Substitutions in an antibody Fv against aspartate 1-decarboxylase

A tyrosine stood out at this site on aspartate 1-decarboxylase as the only aromatic residue in its loops. The rest of the site mixed valines and prolines with polar and charged residues, and the binder was an antibody Fv.

Target sequence: MLITVLKSKIHNARVTVCNVDYEGSLSLDEELIKQANLRPYEKVLVANVTNGERFETYIIPAPANSREVGLNGAAARSAVVGDRVIVMAFAMKEPDEEVDTTVLIMDEENNIKEVKKLKA

Starting Fv: VH: QVQLVQSGAEVKKPGASVKVSCKASGYIDESDRIHWVRQAPGQGLEWMGYIIAPIGFKKYAQNFQDRVTMTRDTSISTAYMELSRLRSDDTAVYYCARSDNGRPFGGSFPYWGQGTTVTVSS VL: DIVMSQSPSSLSASVGDRVTITCKSSQSLLFKYYDKNLLAWYQQKPGKSPKLLIYWADERASGVPDRFSGSGSGTDFTLTISSLQPEDFATYYCQQHYSDYTFGQGTKLEIK

Folding the sequences together gives this model.
Amino acid sequence: MLITVLKSKIHNARVTVCNVDYEGSLSLDEELIKQANLRPYEKVLVANVTNGERFETYIIPAPANSREVGLNGAAARSAVVGDRVIVMAFAMKEPDEEVDTTVLIMDEENNIKEVKKLKA
Amino acid sequence: QVQLVQSGAEVKKPGASVKVSCKASGYIDESDRIHWVRQAPGQGLEWMGYIIAPIGFKKYAQNFQDRVTMTRDTSISTAYMELSRLRSDDTAVYYCARSDNGRPFGGSFPYWGQGTTVTVSS
Amino acid sequence: DIVMSQSPSSLSASVGDRVTITCKSSQSLLFKYYDKNLLAWYQQKPGKSPKLLIYWADERASGVPDRFSGSGSGTDFTLTISSLQPEDFATYYCQQHYSDYTFGQGTKLEIK
Repeated sequence: MLITVLKSKIHNARVTVCNVDYEGSLSLDEELIKQANLRPYEKVLVANVTNGERFETYIIPAPANSREVGLNGAAARSAVVGDRVIVMAFAMKEPDEEVDTTVLIMDEENNIKEVKKLKA
Repeated sequence: QVQLVQSGAEVKKPGASVKVSCKASGYIDESDRIHWVRQAPGQGLEWMGYIIAPIGFKKYAQNFQDRVTMTRDTSISTAYMELSRLRSDDTAVYYCARSDNGRPFGGSFPYWGQGTTVTVSS
Repeated sequence: DIVMSQSPSSLSASVGDRVTITCKSSQSLLFKYYDKNLLAWYQQKPGKSPKLLIYWADERASGVPDRFSGSGSGTDFTLTISSLQPEDFATYYCQQHYSDYTFGQGTKLEIK
């Protein structure tokens, strides 16, 4: 029996760009991708804390240290620049398998305030 | 269609501060960055940092980290650069410039202000 | 930190000449997810603000004459003026925006 668990989370990031004309995706600073244990094109769930919207998309990198969190395509209609979001990725595992879970807690300027390492 | 208009020339004494303004007219994408670049007499261009006006995100070049402050007033579409504890080698023309966030122009600077001359002399 | 080096530092040429200016970076400027090099070229005339000529290493900015072209990839980049005109007397700067926004030291082009 496989169960789905949290693998990666970016908590309280601020949206830096919304571009309705781009193909639907979440643009993330490449360093944030690395630190969150994410990969290019990985599927994520995005929860907009500011307005309550939730949607699934995939990650594309933005330049490292840009602090970019960008919503592209239809998702851009569900946010404005400055909104706060939670980005989550999940993994499937056997119940007794260990998955290393990484949680980034962001500050007001998309710097990493805290990194939590958990076992799921 | 975007124009960046900077405040006028300044003459300052060593140890003072200067605050240069950069007013943007025309449409401004809220994701765009306002950069500050200086050029000492006879010298090249030196990037000082940027601010993303709507959200106030800033990044300063390492050489200016402890003396520069970049701010904005979104109600009048104006960015500011303040340089403190001025020295004679801070005499330069200070430019503001505007870039995208990496697309569609790769973070290049298609729009520049006219420059503000700051002279620091005892 | 990415270091940008231009050569030559200065150059004299005649109207009609083909002029080549090079720019080298200490690291690759190719951002593979865009498939673009994060490098720009600027022209600056005395007493004036810089003007964007080329972005993404090889794309001409709006209103820039087609005698200006950019080329190169990775760490080595070239600005070419195919037939020099009198108004091309200026200083030229490359700039990377892969990590921060570092300029080259400039190339001063003088017309004989």

Nothing was measured in a laboratory: every structure was predicted, and every effect was judged from the modelled interface. Numbering runs sequentially along each chain, with binder residues marked VH or VL. A script made each candidate from the best design so far, called the reference.

At the start, the VH loops lay against target R14, T16, V17, Y22, R67, E68, V81 and E108 to N110. The first VL loop rested on target P40 and P61 to P63.

The first candidate was VH R33->G/VH R103->L/VL Y33->A/VL Y34->W. VH R33 had grazed target S66, VH R103 had leaned on target Y22, VL Y33 had covered target P40 and P61, and VL Y34 had skimmed target P61 to P63. The predicted outcome was a large loss of binding. The model could no longer place the Fv reliably, so there were no new contacts to read, and no single substitution could be blamed.

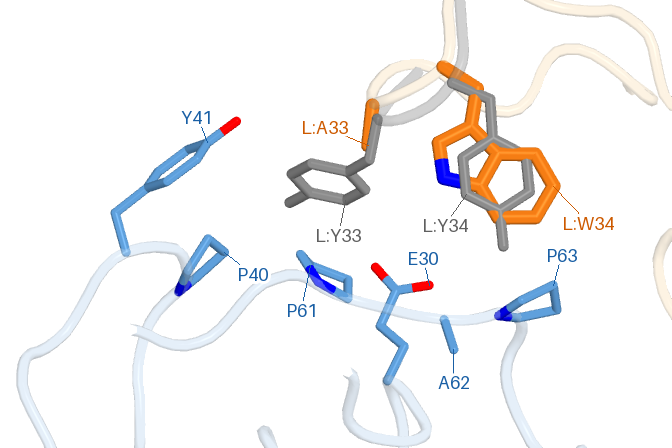
VL Y34->W/Y33->A near target P40 and P61 to P63, with old side chains gray, new ones orange and target residues blue. Each close-up shows one of several predicted models, with close polar atoms joined by dashes; the text follows the consensus of the predictions, so the two can differ.

In VH K58->D/VH N101->L/VL Y33->V, all the replaced residues had met the target. VH K58 had hydrogen-bonded through its backbone to target R67, VH N101 had touched target V17 and bonded to E68, and VL Y33 had rested on target P40 and P61. From what the model said, the set likely diminished binding severely. No dependable pose emerged, perhaps because an aromatic contact and a polar bond were removed together.

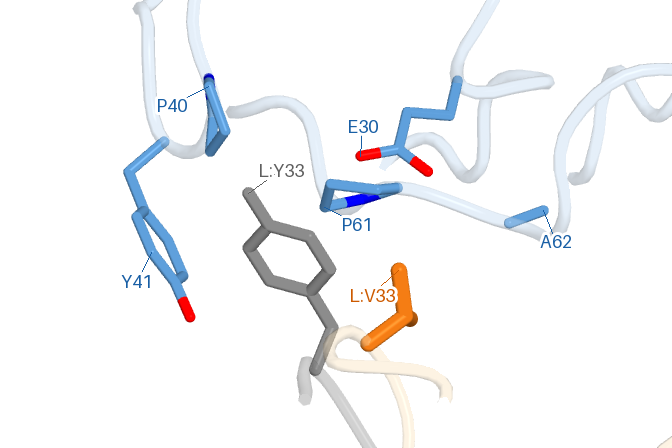
VL Y33->V beside target P40, Y41 and P61.

Next came VH G56->E/VH F57->L/VL F31->Y. VH G56 had brushed target E109, VH F57 had spread across target R14, T16, R67 and E108 to N110, and VL F31 had covered target P61 to P63. Predicted affinity was roughly maintained, and the reference stayed. In a shifted pose, the leucine kept only target R67 and E109, while the tyrosine lay on target P61 and bonded to its backbone. Gains such as VH I52 on target T16 may have offset losses such as the VH I55 backbone bond to target R14.

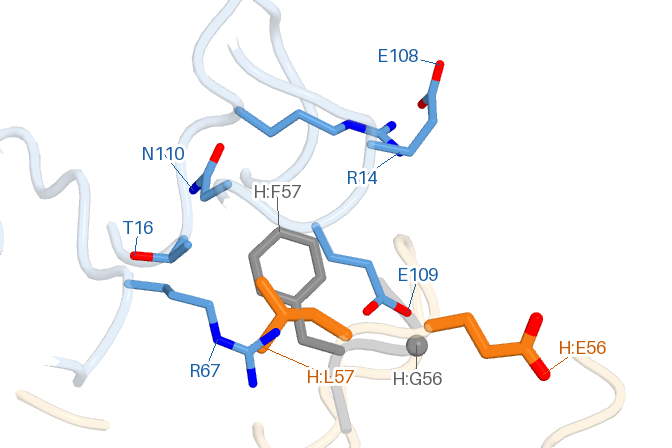
VH G56->E/F57->L among target R14, T16, R67 and E109.

VL F31->N changed only the ring lying on target P61, A62 and P63. The variant's affinity was estimated to be far lower than that of the reference, and its placement became uncertain. Proline rings make good partners for an aromatic face, and a small polar amide probably could not supply that packing.

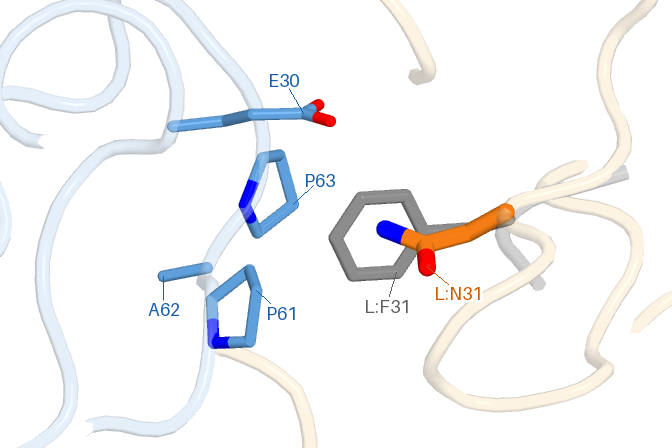
VL F31->N beside target P61, A62 and P63.

VH E30->D/D100->F/N101->P/R103->G followed. VH E30 had rested on target V81, VH N101 on target V17 and E68, and VH R103 on target Y22, while VH D100 had no consistent partner. The model's output was impaired binding. The aspartate and proline made only faint contact, and VH I55 lost its bond to target R14. New hydrogen bonds to target C18, N19 and Y22 apparently did not compensate.

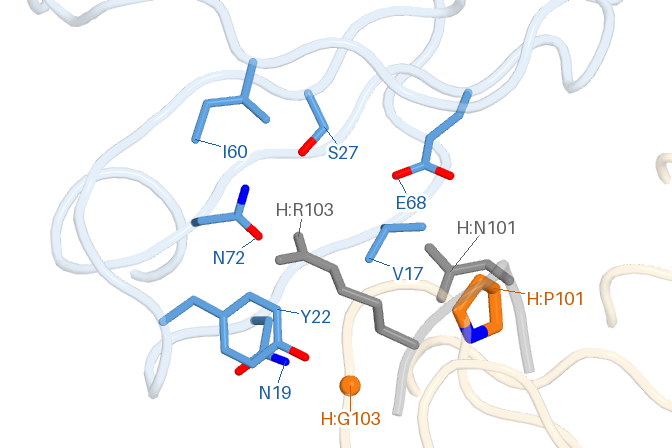
VH N101->P/R103->G near target V17, N19, Y22 and E68.

VH P54->A/F57->L/N101->G replaced a proline with no lasting contact, the ring spread between target R14, R67 and E109, and the asparagine bonded to target E68. These substitutions were expected to raise affinity, and the candidate became the reference. The leucine sat on target E109 and N110, and the glycine hardly reached the target. Elsewhere, VH R33 and Y50 bonded to the backbone of target S66, and VH I52 took over target T16 from VH I55. Smaller side chains may have let the loops settle differently, though their separate contributions were unresolved.

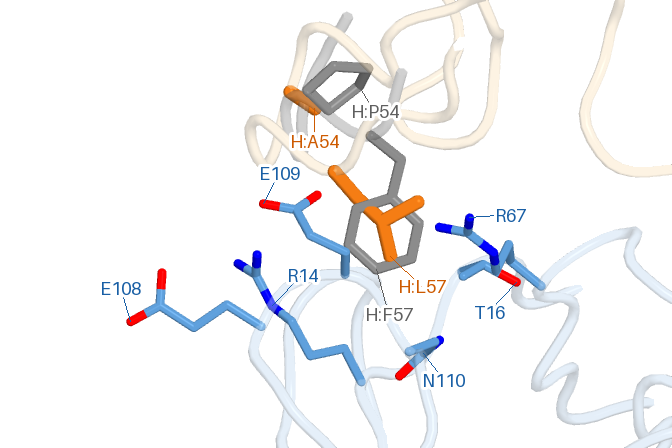
VH P54->A/F57->L near target R14, R67, E109 and N110.

VH G101->P then replaced the new glycine, which had only grazed target V17 and E68. The computed outcome was a loss of binding. Proline made the same faint contacts, so these did not explain the result. Its ring may have denied the loop a backbone shape open to glycine.

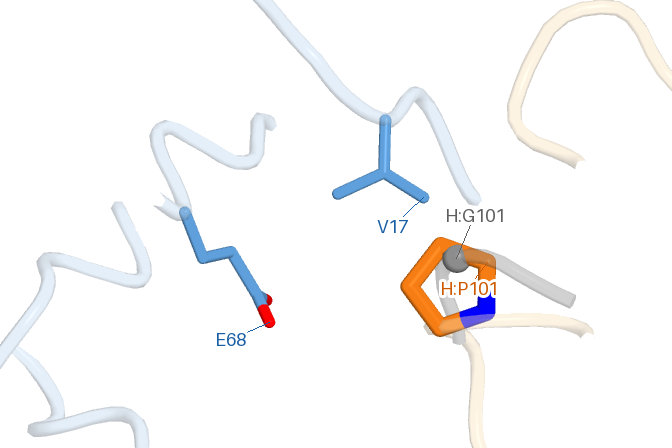
VH G101->P beside target V17 and E68.

The next candidate was VH E30->A/S31->R/I55->L/L57->I. In order, the old residues had touched target V81; V17; R14, V81 and G82; and E109 and N110. According to the model, the set likely weakened binding. The arginine gained a hydrogen bond to target N19, but VH L55 lacked the backbone bond to target R14, and VH K58 and K59 lost bonds to target E109 and N65. Altered branching at VH 55 and 57 may have displaced their loop.

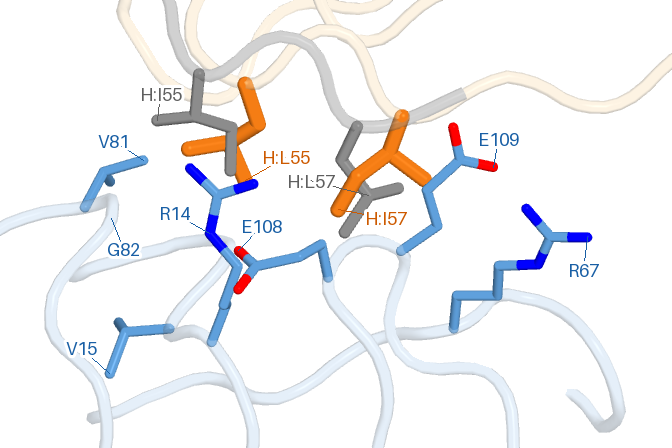
VH I55->L/L57->I among target R14, R67, V81 and E109.

VH E30->P altered a single residue resting on target V81. Predicted affinity increased, and the proline was carried forward in a new reference. It rested on the same valine, so the contacts offered no explanation. Plausibly it stiffened the loop while giving the valine a nonpolar partner.

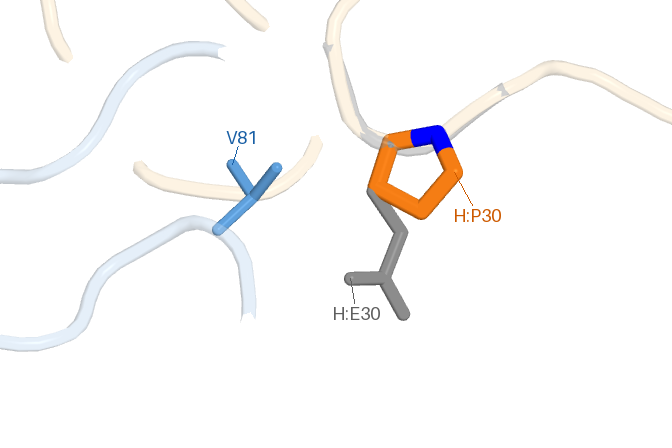
VH E30->P beside target V81.

VH K59->D reversed the charge of a lysine that had bonded to the backbone of target N65 and lain along target R67, despite their like charges. Affinity was estimated to fall below that of the reference. The aspartate scarcely reached target R67 and missed N65, while VH R33 and Y50 lost their bonds to target S66. The lysine's reach and hydrogen bonding seemed to matter more than charge matching.

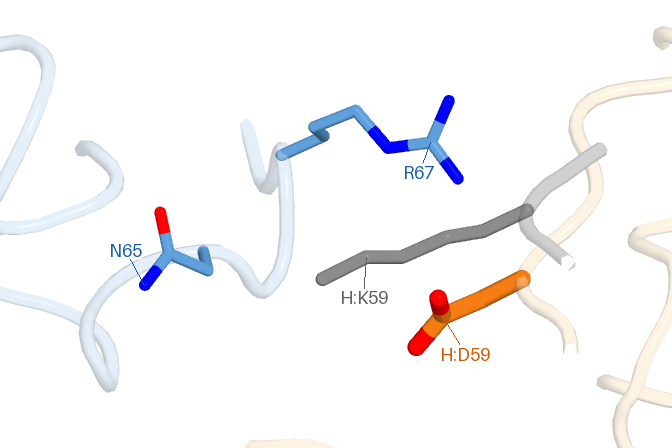
VH K59->D beside target N65 and R67.

VH P104->L/VL F31->Y/VL Y33->R/VL Y98->F involved both chains. VH P104 had skimmed target Y22, and VL Y98 target P63 and A64, while VL F31 and Y33 together had covered target P40, Y41 and P61 to P63. The model reported greatly impaired binding and gave no trustworthy pose. Tyrosine at VL 31 had been tolerated in another combination, which made the loss of the VL 33 ring a suspect, though an unproven one.

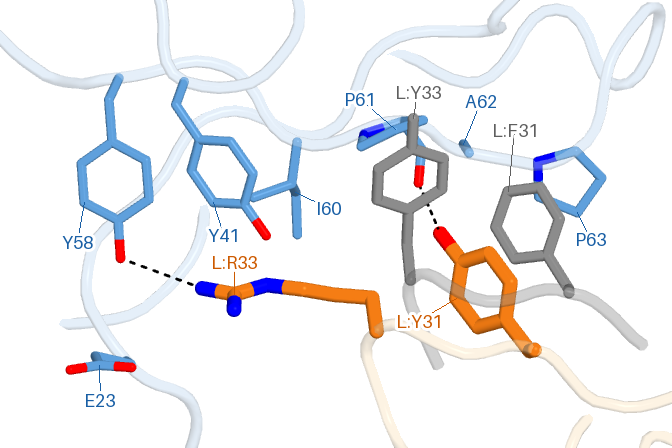
VL F31->Y/Y33->R near target Y41 and P61 to P63.

In VH P30->L/VH S31->W/VH I55->Q/VL L38->W, the old VH residues had covered target R14, V17, V81 and G82, and VL L38 had just reached target P63. The substitutions were expected to lower affinity sharply. The Fv found no clear placement, possibly because the tryptophans crowded the interface or glutamine suited the nonpolar patch poorly.

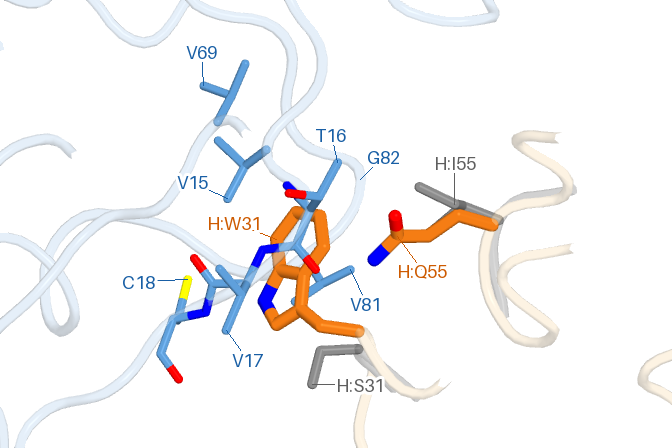
VH S31->W/I55->Q near target T16, V17, V81 and G82.

VL Y98->H exchanged a ring that had lightly touched target P63 and A64. The predicted outcome was no real change in binding, and the reference was kept. Histidine touched the same residues just as lightly, suggesting that this position contributed little.

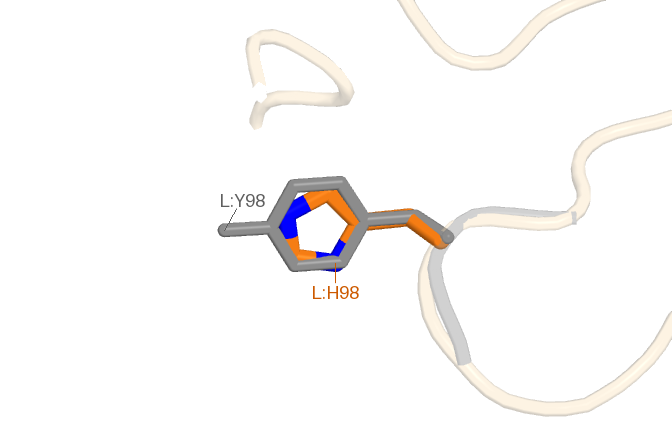
A close view of VL Y98->H.

That substitution reappeared in VH S108->I/VL Y34->E/VL Y98->H/VL S99->D. VL Y34 had rested on target P63, VL Y98 had grazed target P63 and A64, and neither serine had a steady partner. Going by the model, the set likely enhanced binding, and it became the reference. VL D99 hydrogen-bonded to target N65 and VL E34 brushed target Y22, while VH R103 spread onto target A62 and P63 and VH L57 reached target R14. Since the histidine alone had been neutral, the gain probably involved one or more of the other substitutions.

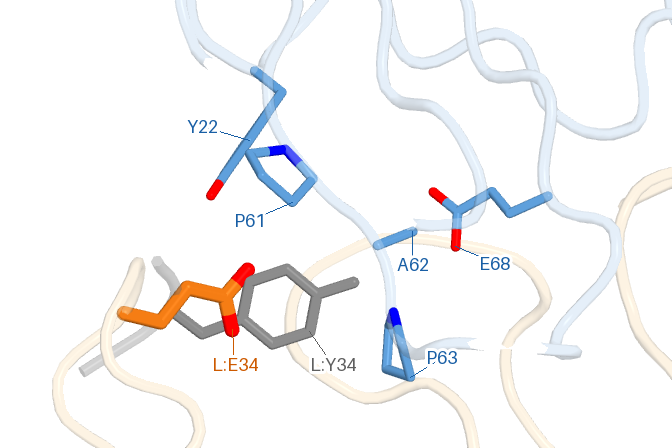
VL Y34->E near target Y22, P63 and E68.

VH K58->S/VH R103->S/VL F31->I came next. VH K58 had made backbone bonds to target R67 and E109 and a salt bridge with the latter, VH R103 had spanned target Y22, A62, P63 and E68, and VL F31 had covered target P61 to P63. Modelled affinity decreased steeply. The pose moved, the isoleucine held no steady contact, and the serines made only hydrogen bonds, to target R67 and E68. Lost packing was a likely cause, consistent with the earlier asparagine at VL 31, although the lost salt bridge may also have counted.

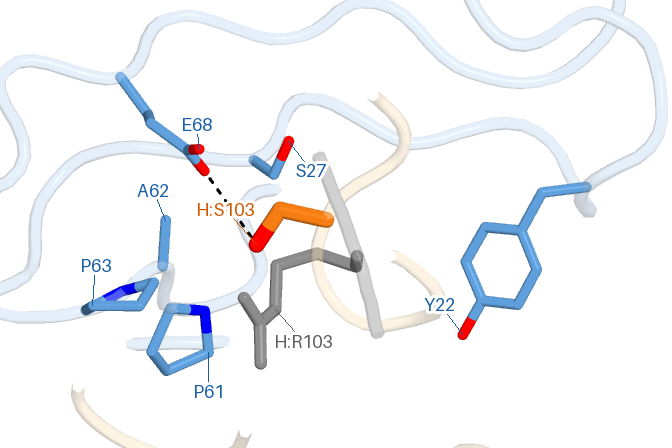
VH R103->S among target Y22, A62, P63 and E68.

In VH P30->L/R33->T/K59->W/G102->H, the proline had rested on target V81, the arginine and lysine had bonded to the backbone of target S66 and N65, and the glycine had skimmed target V17 and E68. Estimated affinity was far below that of the reference. No reliable pose remained, perhaps because long hydrogen-bond donors were removed while bulk was added.

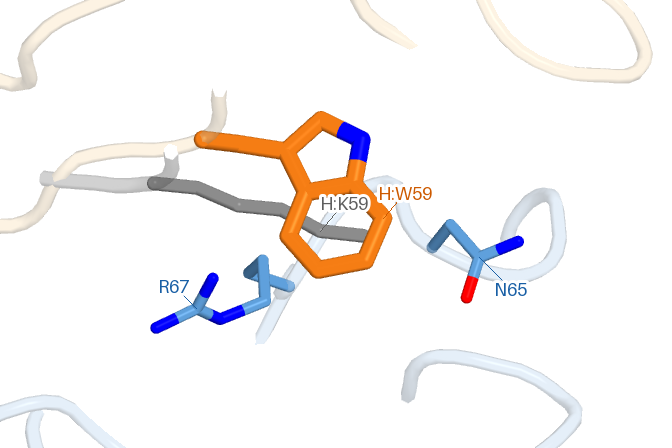
VH K59->W beside target N65 and R67.

The best design overall carried VH E30->P/P54->A/F57->L/N101->G/S108->I and VL Y34->E/Y98->H/S99->D. It was predicted to bind far better than the starting Fv, with a confidently modelled interface.

Final Fv: VH: QVQLVQSGAEVKKPGASVKVSCKASGYIDPSDRIHWVRQAPGQGLEWMGYIIAAIGLKKYAQNFQDRVTMTRDTSISTAYMELSRLRSDDTAVYYCARSDGGRPFGGIFPYWGQGTTVTVSS VL: DIVMSQSPSSLSASVGDRVTITCKSSQSLLFKYEDKNLLAWYQQKPGKSPKLLIYWADERASGVPDRFSGSGSGTDFTLTISSLQPEDFATYYCQQHHDDYTFGQGTKLEIK

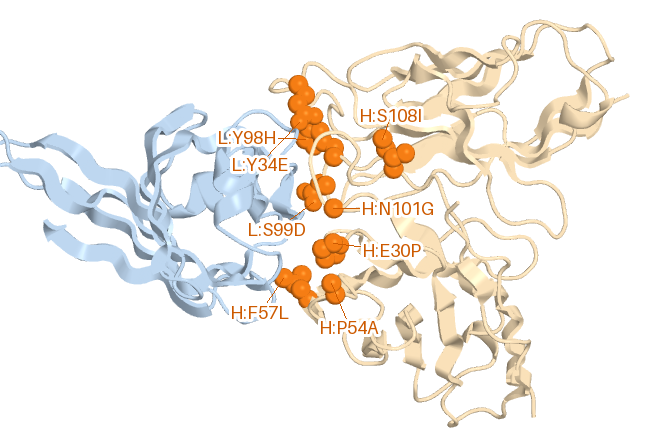
The whole final complex, with the target pale blue, the binder pale orange and side chains that differ from the start as orange spheres.

Taken together, the predictions favored aromatic rings over the target's prolines. The evidence was clearest for VL F31 on target P61 to P63, whereas VL Y33 on target P40 and P61 was changed only in combinations. Along target N65 to R67, they favored hydrogen-bond donors long enough to reach the backbone, namely VH K59, R33 and Y50, with VL D99 as a further partner for target N65. Of these, only the lysine was tested alone.

The favored design also placed compact nonpolar side chains at VH P30, I52, I55 and L57, around target V81, T16, R14 and E109. It kept VH 31 and 101 small near target V17, and retained the long VH K58 and R103 against target E109 and Y22, respectively. The predictions argued against a small polar residue at VL 31, proline at VH 101 and aspartate at VH 59, and more tentatively against removing several packing side chains or adding tryptophans at the interface.